Designing a minibinder against bacterial hemerythrin

This site on bacterial hemerythrin poses a mixed chemical problem. Aromatic and methionine side chains lie among charged and polar groups, on helices and loops near the two ends of the chain. A binder has to cover the oily patches while offering partners to any polar groups it takes away from water. All structures and binding outcomes here come from computer prediction, and none is measured.

Target sequence: MKTEFFPWKEEYSVKVKEIDDQHKVLIKLLNKLYDAFMKKEHSTIIGDIIQELTDYASYHFGTEEKYFKRFNYKESEKHLSEHKIFTEKVNEFKKEYEKNKSALTFTIINFLRDWLKNHILISDKKYSDFFAQNGIK

Starting binder, 91 residues: SEDLDRALDFAERAERVELPEEDEDFLDDALALLLEVLQSDDPRPLMRRLVRLIRENRGKADRVIDRLMSSDDRELRRLGRYFVRYIRRNQ

Here is the predicted structure of the unmutated complex.
Amino acid sequence: MKTEFFPWKEEYSVKVKEIDDQHKVLIKLLNKLYDAFMKKEHSTIIGDIIQELTDYASYHFGTEEKYFKRFNYKESEKHLSEHKIFTEKVNEFKKEYEKNKSALTFTIINFLRDWLKNHILISDKKYSDFFAQNGIK
Amino acid sequence: SEDLDRALDFAERAERVELPEEDEDFLDDALALLLEVLQSDDPRPLMRRLVRLIRENRGKADRVIDRLMSSDDRELRRLGRYFVRYIRRNQ
Repeated sequence: MKTEFFPWKEEYSVKVKEIDDQHKVLIKLLNKLYDAFMKKEHSTIIGDIIQELTDYASYHFGTEEKYFKRFNYKESEKHLSEHKIFTEKVNEFKKEYEKNKSALTFTIINFLRDWLKNHILISDKKYSDFFAQNGIK
Repeated sequence: SEDLDRALDFAERAERVELPEEDEDFLDDALALLLEVLQSDDPRPLMRRLVRLIRENRGKADRVIDRLMSSDDRELRRLGRYFVRYIRRNQ
């Protein structure tokens, strides 16, 4: 069995199926990017993966932000600032990769994984009980 | 795994090491093989390829190890020491 760059672990669950499923998609996209990097796939294939990751991250953050607004989550402003930082970093990377294919590095690959892992384990876990209390499942 | 995570961190740190292009290419190839070994169900053929890569490029390998061991970054010096010990132990 091959060890994944970013395996799903049950400790990542926020106990909300819609959100957990979206986190799994983001993790899958990061593993796909890593695998393409290691295989030295063509730049068009890698560029499509980067775009897919960017689009899905925006979609996923939108899902969380919708619930934050609907239920007046107290920590929403701090959480939104984390989303903004990540979105800006990924968009910056996408622009750099379009100019220079060497912009895909272990530094950026590790950053994306570590950021997402920490965001899920620290920031997203904080809303788990709040979402459950408001009937989000 | 913990070993994979540590190797990925070394790969990131190694990107900051200044090397002649051919030495950098060798280090990149060696690190990629090491990551594949750590991810594989059956690492033995990949490990043999890693050992062969180092043996066929001994001059580059020695220069890269010397550069890592000379780094101001303690973790890069650690990587250099691990390469020396690990490879000699598995020969």

Each mutant is built from the best design so far, called the baseline, and compared with it. Replacements always refer to the binder.

1. What does Gln39Arg do in helix 2? Result: It is predicted to be severely damaging, with no reliable binding pose. Gln39 hydrogen bonds to the target's Tyr34 and Thr3 backbone. Arginine brings positive charge near target Lys2, which may be unfavorable in this background.

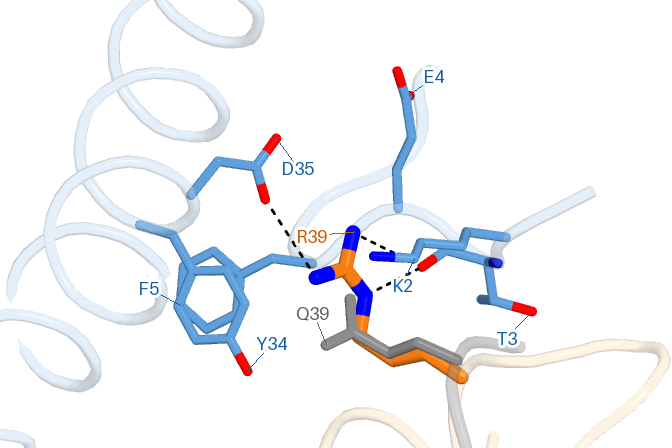
Gln39Arg near target Lys2, Thr3 and Tyr34, with the old side chain gray, the new one orange and target residues blue. These views use one predicted model apiece and draw its polar contacts as dashes; the text follows the consensus of the predictions, so the two can differ.

2. What about shortening a helix 2 acid with Glu36Asp? Result: The prediction is severely damaging, and the complex becomes uncertain. Glu36 has no consistent target contact, so the contacts do not explain this.

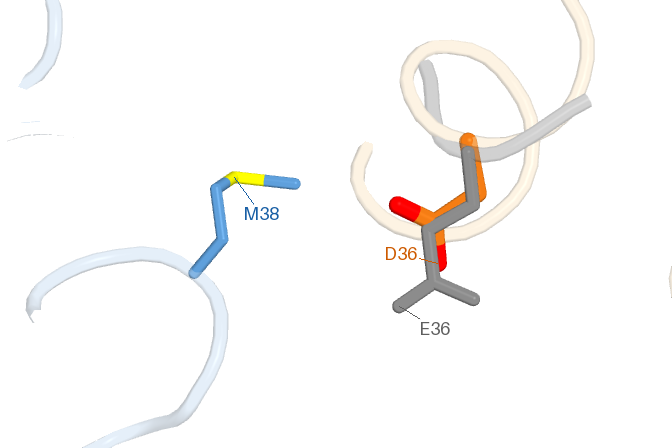
Glu36Asp and target Met38.

3. How does Ala11Arg fare in helix 1? Result: Severe damage is predicted, with no dependable pose. Ala11 sits against target Phe106, where there is probably little room for a long, charged side chain.

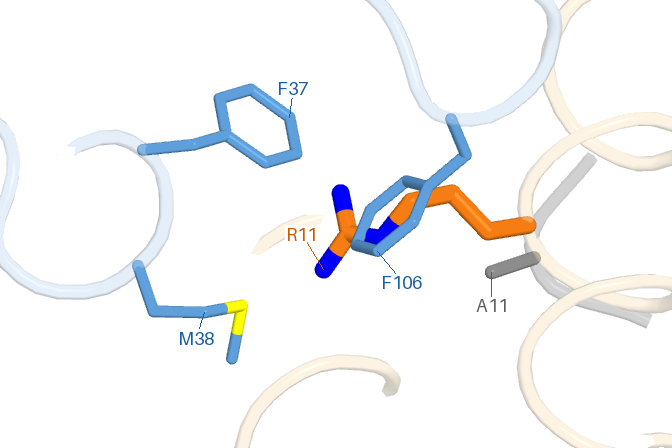
Ala11Arg with target Phe37, Met38 and Phe106.

4. What follows from Asp29Trp with Asp41Asn? Result: The pair is predicted to be very damaging, leaving the binder's placement unresolved. Asp29 in helix 2 forms a salt bridge with target Lys40, while loop residue Asp41 hydrogen bonds to the backbone of target Met1 and Lys2. Both negative charges disappear, and either loss could matter.

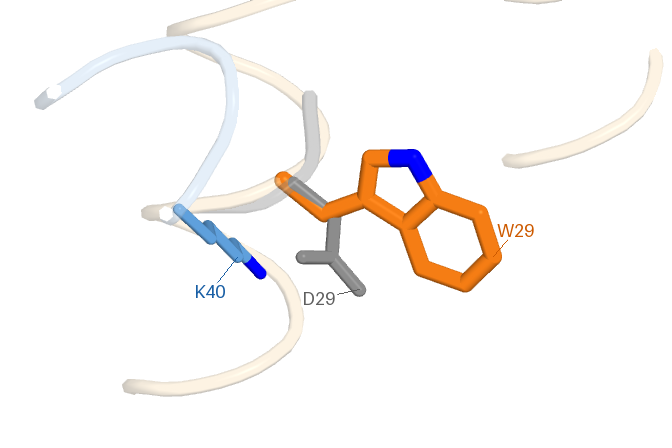
Asp29Trp and target Lys40.

5. What happens with Leu4Phe and Asp42Asn? Result: This mutant is predicted to be advantageous and becomes the baseline. In helix 1, Leu4 only grazes target Thr3 and Glu4, whereas Phe4 rests against Thr3 and Phe5. The larger ring plausibly covers more surface. Loop position 42 has no lasting contact either way, but its contribution cannot be separated.

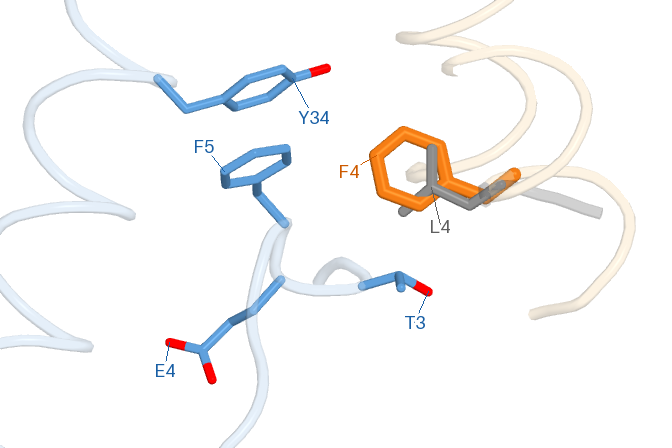
Leu4Phe with target Thr3, Glu4 and Phe5.

6. Does Leu68Ile in helix 4 make a difference? Result: It is predicted to be advantageous and is carried forward. Neither side chain keeps contact with the target, so the interface offers no explanation.

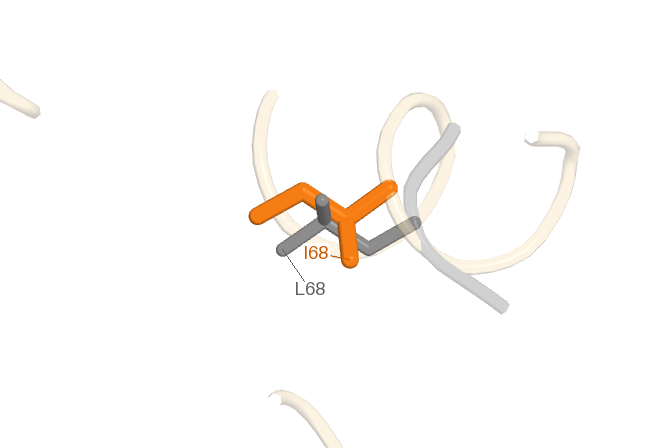
Leu68Ile, with no target residue close enough to draw.

7. How do Asp9Ser, Ala11Leu, Glu12Gln and Leu35Val fare together? Result: The set is predicted to be severely damaging, and no credible pose emerges. Asp9 only brushes target Asn110, but Ala11, Glu12 and Leu35 all lie against target Phe106. Reshaping that surround may spoil the fit, though no single replacement can be blamed.

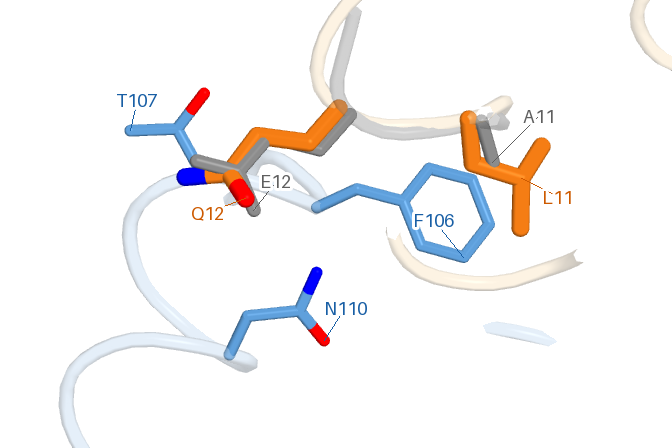
Glu12Gln and Ala11Leu with target Phe106, Thr107 and Asn110.

8. What comes of Glu15Gly with Leu35Met? Result: A strongly damaging effect is predicted, without a settled pose. Glu15 in helix 1 hydrogen bonds to the backbone of target Phe106 and Thr107 and to the Thr107 side chain. A carboxylate suits such a cluster of donors, and glycine cannot stand in. Altering Leu35, which touches target Met38 and Phe106, may also contribute.

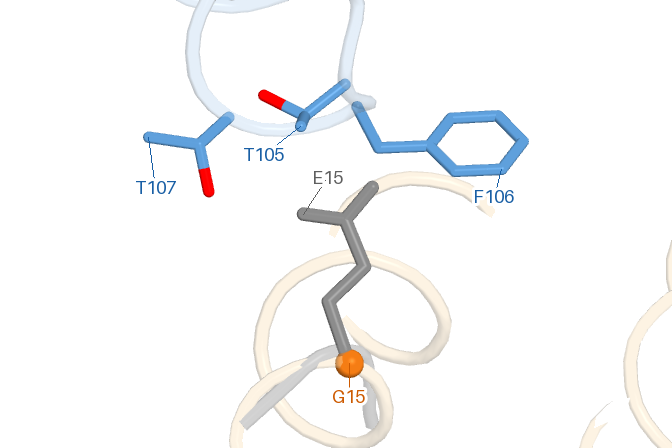
Glu15Gly with target Thr105, Phe106 and Thr107.

9. What is the effect of Gln39Glu plus Asp41Leu? Result: They are predicted to be severely damaging, and the binder docks differently. Gln39's contacts with target Lys2, Thr3 and Tyr34 go, as does Asp41's hold on Met1. Glu39 instead hydrogen bonds to target Phe106 and Thr107, as Glu15 does in the baseline, suggesting that this spot attracts a carboxylate.

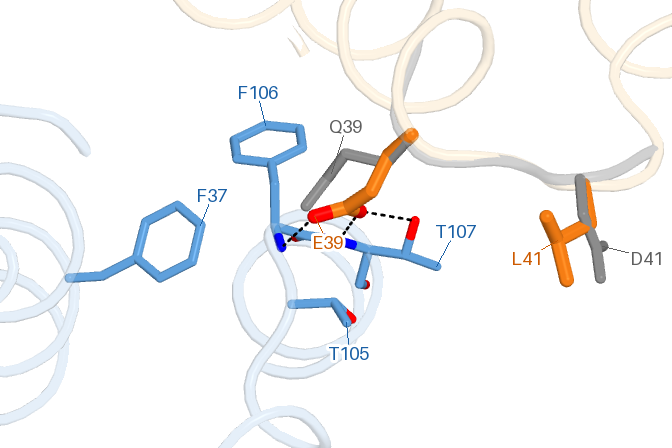
Gln39Glu and Asp41Leu near target Phe37, Thr105, Phe106 and Thr107, with the old binder overlaid on the new pose.

10. How does Gln39Arg behave on the present baseline? Result: It is predicted to be damaging, though a pose is found this time. Arg39 keeps the hydrogen bonds to the target's Thr3 backbone and gains a salt bridge to target Asp35, while binder Glu36 pairs with target Lys2. Losing contact with Tyr34 and placing like charge beside Lys2 may outweigh those gains here.

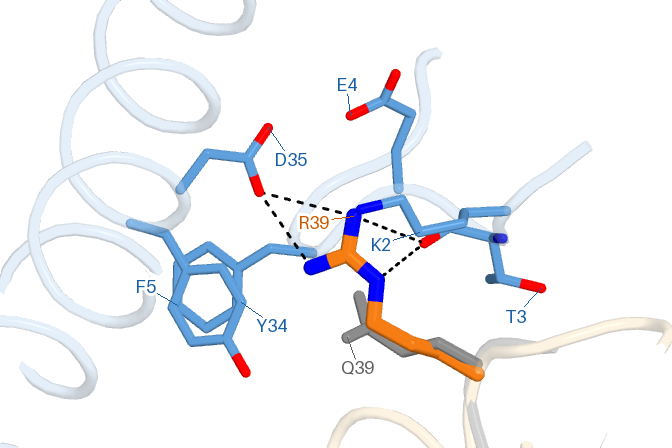
Gln39Arg with target Lys2, Thr3, Tyr34 and Asp35.

11. What do Leu8Gln and Glu15Ile do to helix 1? Result: The combination is predicted to be very damaging, with no trustworthy complex. Leu8 nestles among target Phe5, Tyr34 and Phe106, an aromatic setting likely to disfavor a polar amide. Isoleucine, meanwhile, cannot make Glu15's side-chain hydrogen bonds.

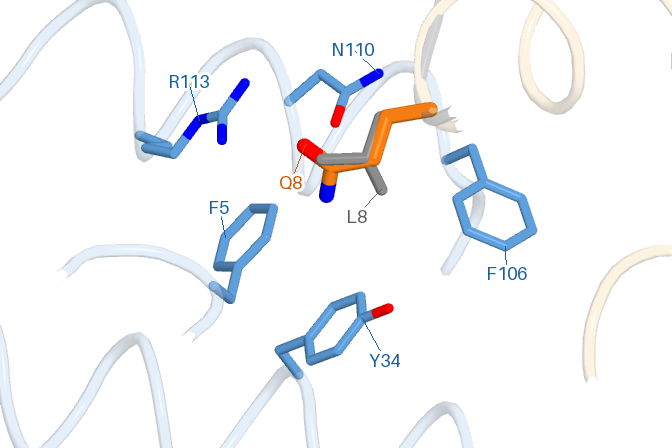
Leu8Gln with target Phe5, Tyr34, Phe106 and Asn110.

12. What about Ser1Leu, Glu15Met, Gln39Trp and Asp41Thr? Result: Severe damage is predicted, and the docking is uncertain. Ser1 hardly reaches target Thr3, but the other replacements remove Glu15's carboxylate and alter both residues that hydrogen bond to the target's N-terminal backbone. Disturbing both regions may be too much.

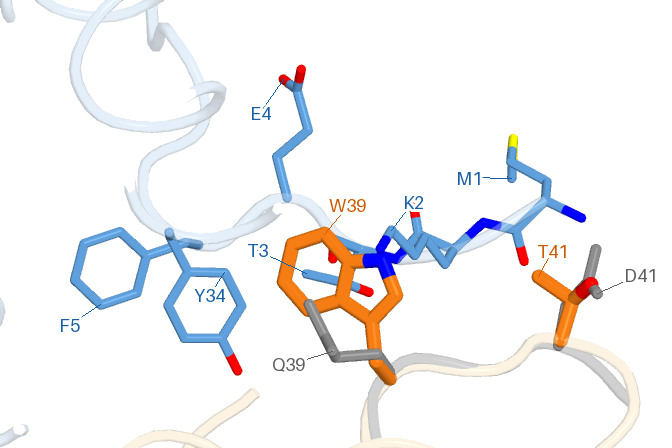
Gln39Trp and Asp41Thr with target Met1, Lys2, Thr3 and Tyr34.

13. How does Glu12Tyr fare alone? Result: It is predicted to be severely damaging, with no well-defined pose. Glu12 lies along target Phe106 and Thr107 and hydrogen bonds to Asn110. A rigid, bulky ring probably cannot reproduce that arrangement, despite the aromatic neighbor.

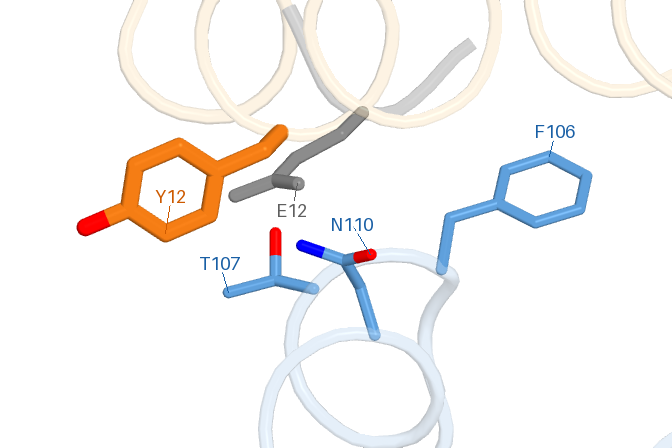
Glu12Tyr with target Phe106, Thr107 and Asn110.

14. What follows from Glu15Phe with Asp41Ile? Result: This pair is predicted to be highly damaging, and the binder finds no secure placement. Both acids hydrogen bond to target backbone, Glu15 at Phe106 and Thr107, and Asp41 at Met1. Hydrophobic substitutes would presumably leave those groups without partners.

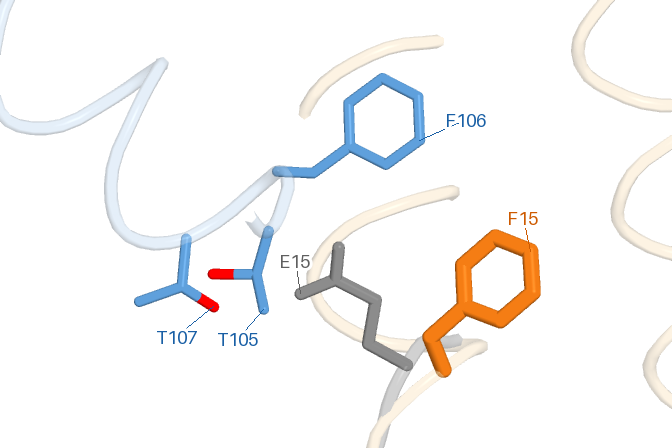
Glu15Phe with target Thr105, Phe106 and Thr107.

15. What do Asp28His, Glu36Asp, Gln39Arg and Asp72Gly do together? Result: The mutant is predicted to be advantageous, and all four replacements enter the baseline. Unlike Asp28, His28 in helix 2 engages the target, hydrogen bonding to the Phe37 and Met38 backbone and touching Met38 and Lys40. Asp36 gains a salt bridge to target Lys2, perhaps offsetting the like charge of Arg39, which retains the bonds to Thr3. Loop position 72 stays out of contact. The gain comes although Leu8 loses target Tyr34 and Phe106, and Leu35 loses Met38. Glu36Asp and Gln39Arg each fare badly alone on earlier baselines, so context seems to matter, but no one replacement can take the credit.

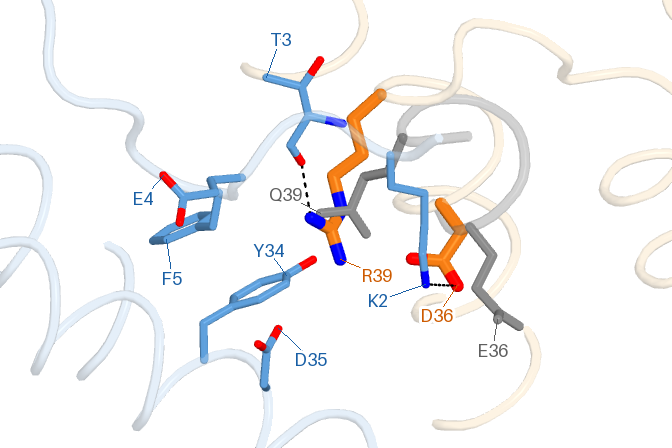
Gln39Arg and Glu36Asp with target Lys2, Thr3, Tyr34 and Asp35.

16. Does Asp25Ala in helix 2 matter? Result: It is predicted to be severely damaging, and the pose shifts. Asp25 is only marginally in contact with target Lys40, while Ala25 skims Tyr34 and Met38. The charge might help orient the binder, but such faint contacts do not explain so large an effect.

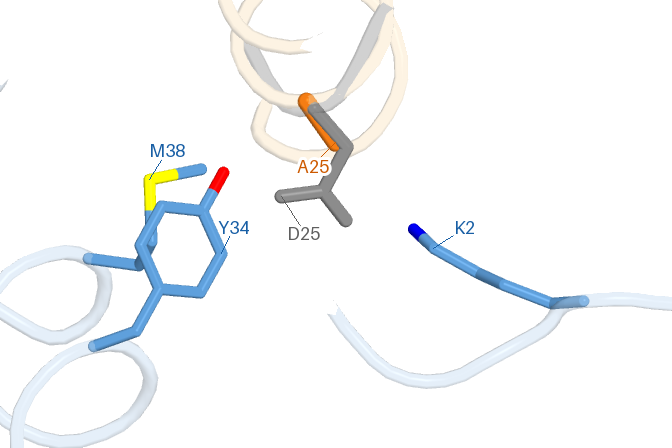
Asp25Ala near target Lys2, Tyr34 and Met38, with the old binder overlaid on the new pose.

17. What does Leu8Gln do by itself? Result: The prediction is severely damaging, with no convincing pose. In this baseline, Leu8 leans on target Phe5 and hydrogen bonds through its backbone to Asn110. Glutamine has the same backbone groups, so losing the hydrophobic side chain is the likely cause.

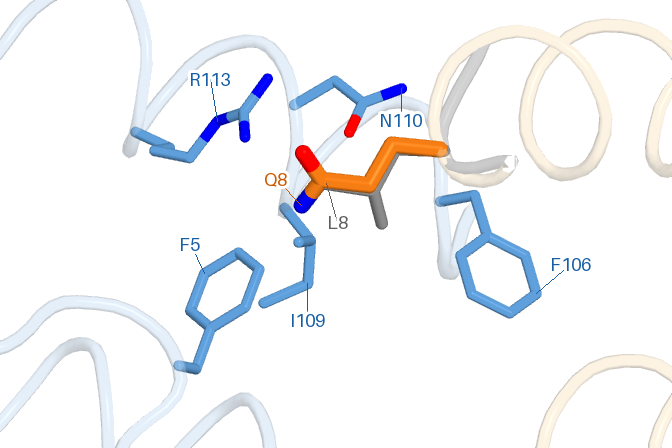
Leu8Gln with target Phe5, Phe106, Ile109 and Asn110.

18. How does Arg39Met fare? Result: It is predicted to be damaging. Met39 removes the like charge beside target Lys2, keeps backbone bonding to Thr3 and adds contact with Phe5 and Tyr34, while Leu35 regains target Met38. However, Leu8 loses its bond to target Asn110, Glu12 its contact with Phe106, and His28 its close fit against Met38. Local gains seem to cost contacts elsewhere.

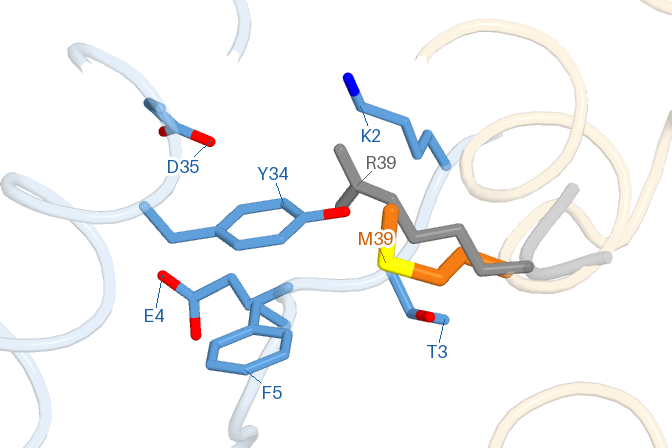
Arg39Met with target Lys2, Thr3, Phe5 and Tyr34.

19. What comes of Asp9Leu, Glu15Leu, Asp25Ser and Leu35Tyr? Result: Together they are predicted to be severely damaging, leaving no reliable pose. Leucine cannot supply Glu15's bonds to the target backbone from Thr105 to Thr107, and tyrosine may crowd target Phe106. Asp9 and Asp25 make only glancing contacts, but trial 16 shows that position 25 is sensitive, so the cause remains open.

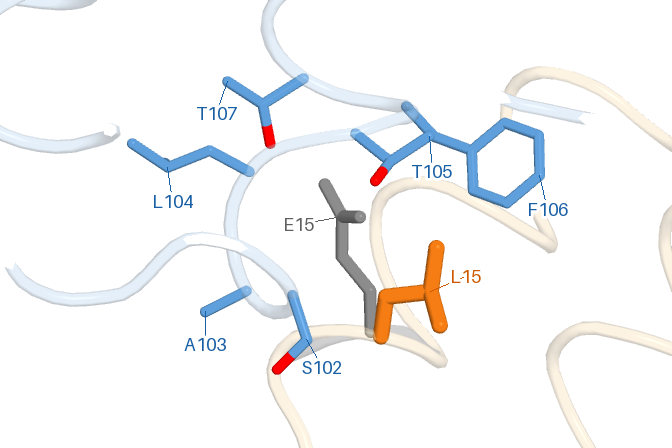
Glu15Leu with target Ala103, Leu104, Thr105, Phe106 and Thr107.

The best design overall is the mutant from trial 15, carrying Leu4Phe, Asp28His, Glu36Asp, Gln39Arg, Asp42Asn, Leu68Ile and Asp72Gly. It is predicted to bind far better than the starting design, with a confidently modelled interface.

Final sequence: SEDFDRALDFAERAERVELPEEDEDFLHDALALLLDVLRSDNPRPLMRRLVRLIRENRGKADRVIDRIMSSGDRELRRLGRYFVRYIRRNQ

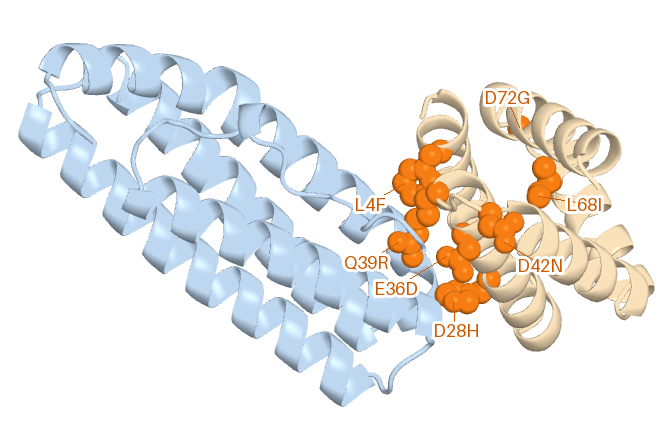
The final complex, with the target pale blue, the binder pale orange and side chains that differ from the start as orange spheres.

What does this target want from a binder? The predictions favor hydrophobic cover for its aromatic rings: Phe4 and Leu8 against target Phe5, and small Ala11 with Leu31 and Leu35 around target Phe106. Beside these, they favor Glu12 bonding to target Asn110 and Glu15 bonding to the target backbone from Thr105 to Thr107. Every mutant lacking Glu15 fares badly, although each carries other replacements too.

Around this core, the favored design pairs Asp5, Asp29 and Asp36 with target Arg113, Lys40 and Lys2 respectively, and uses His28 to reach the target's Phe37 and Met38 backbone. Position 39 bonds to the target's Thr3 backbone, with arginine favored only in the mutant that also brings His28, Asp36 and Gly72. The predictions argue against a polar side chain at 8, bulk at 11 or 12, and removing the acids at 15 or 25, with weaker evidence for keeping those at 29 and 41.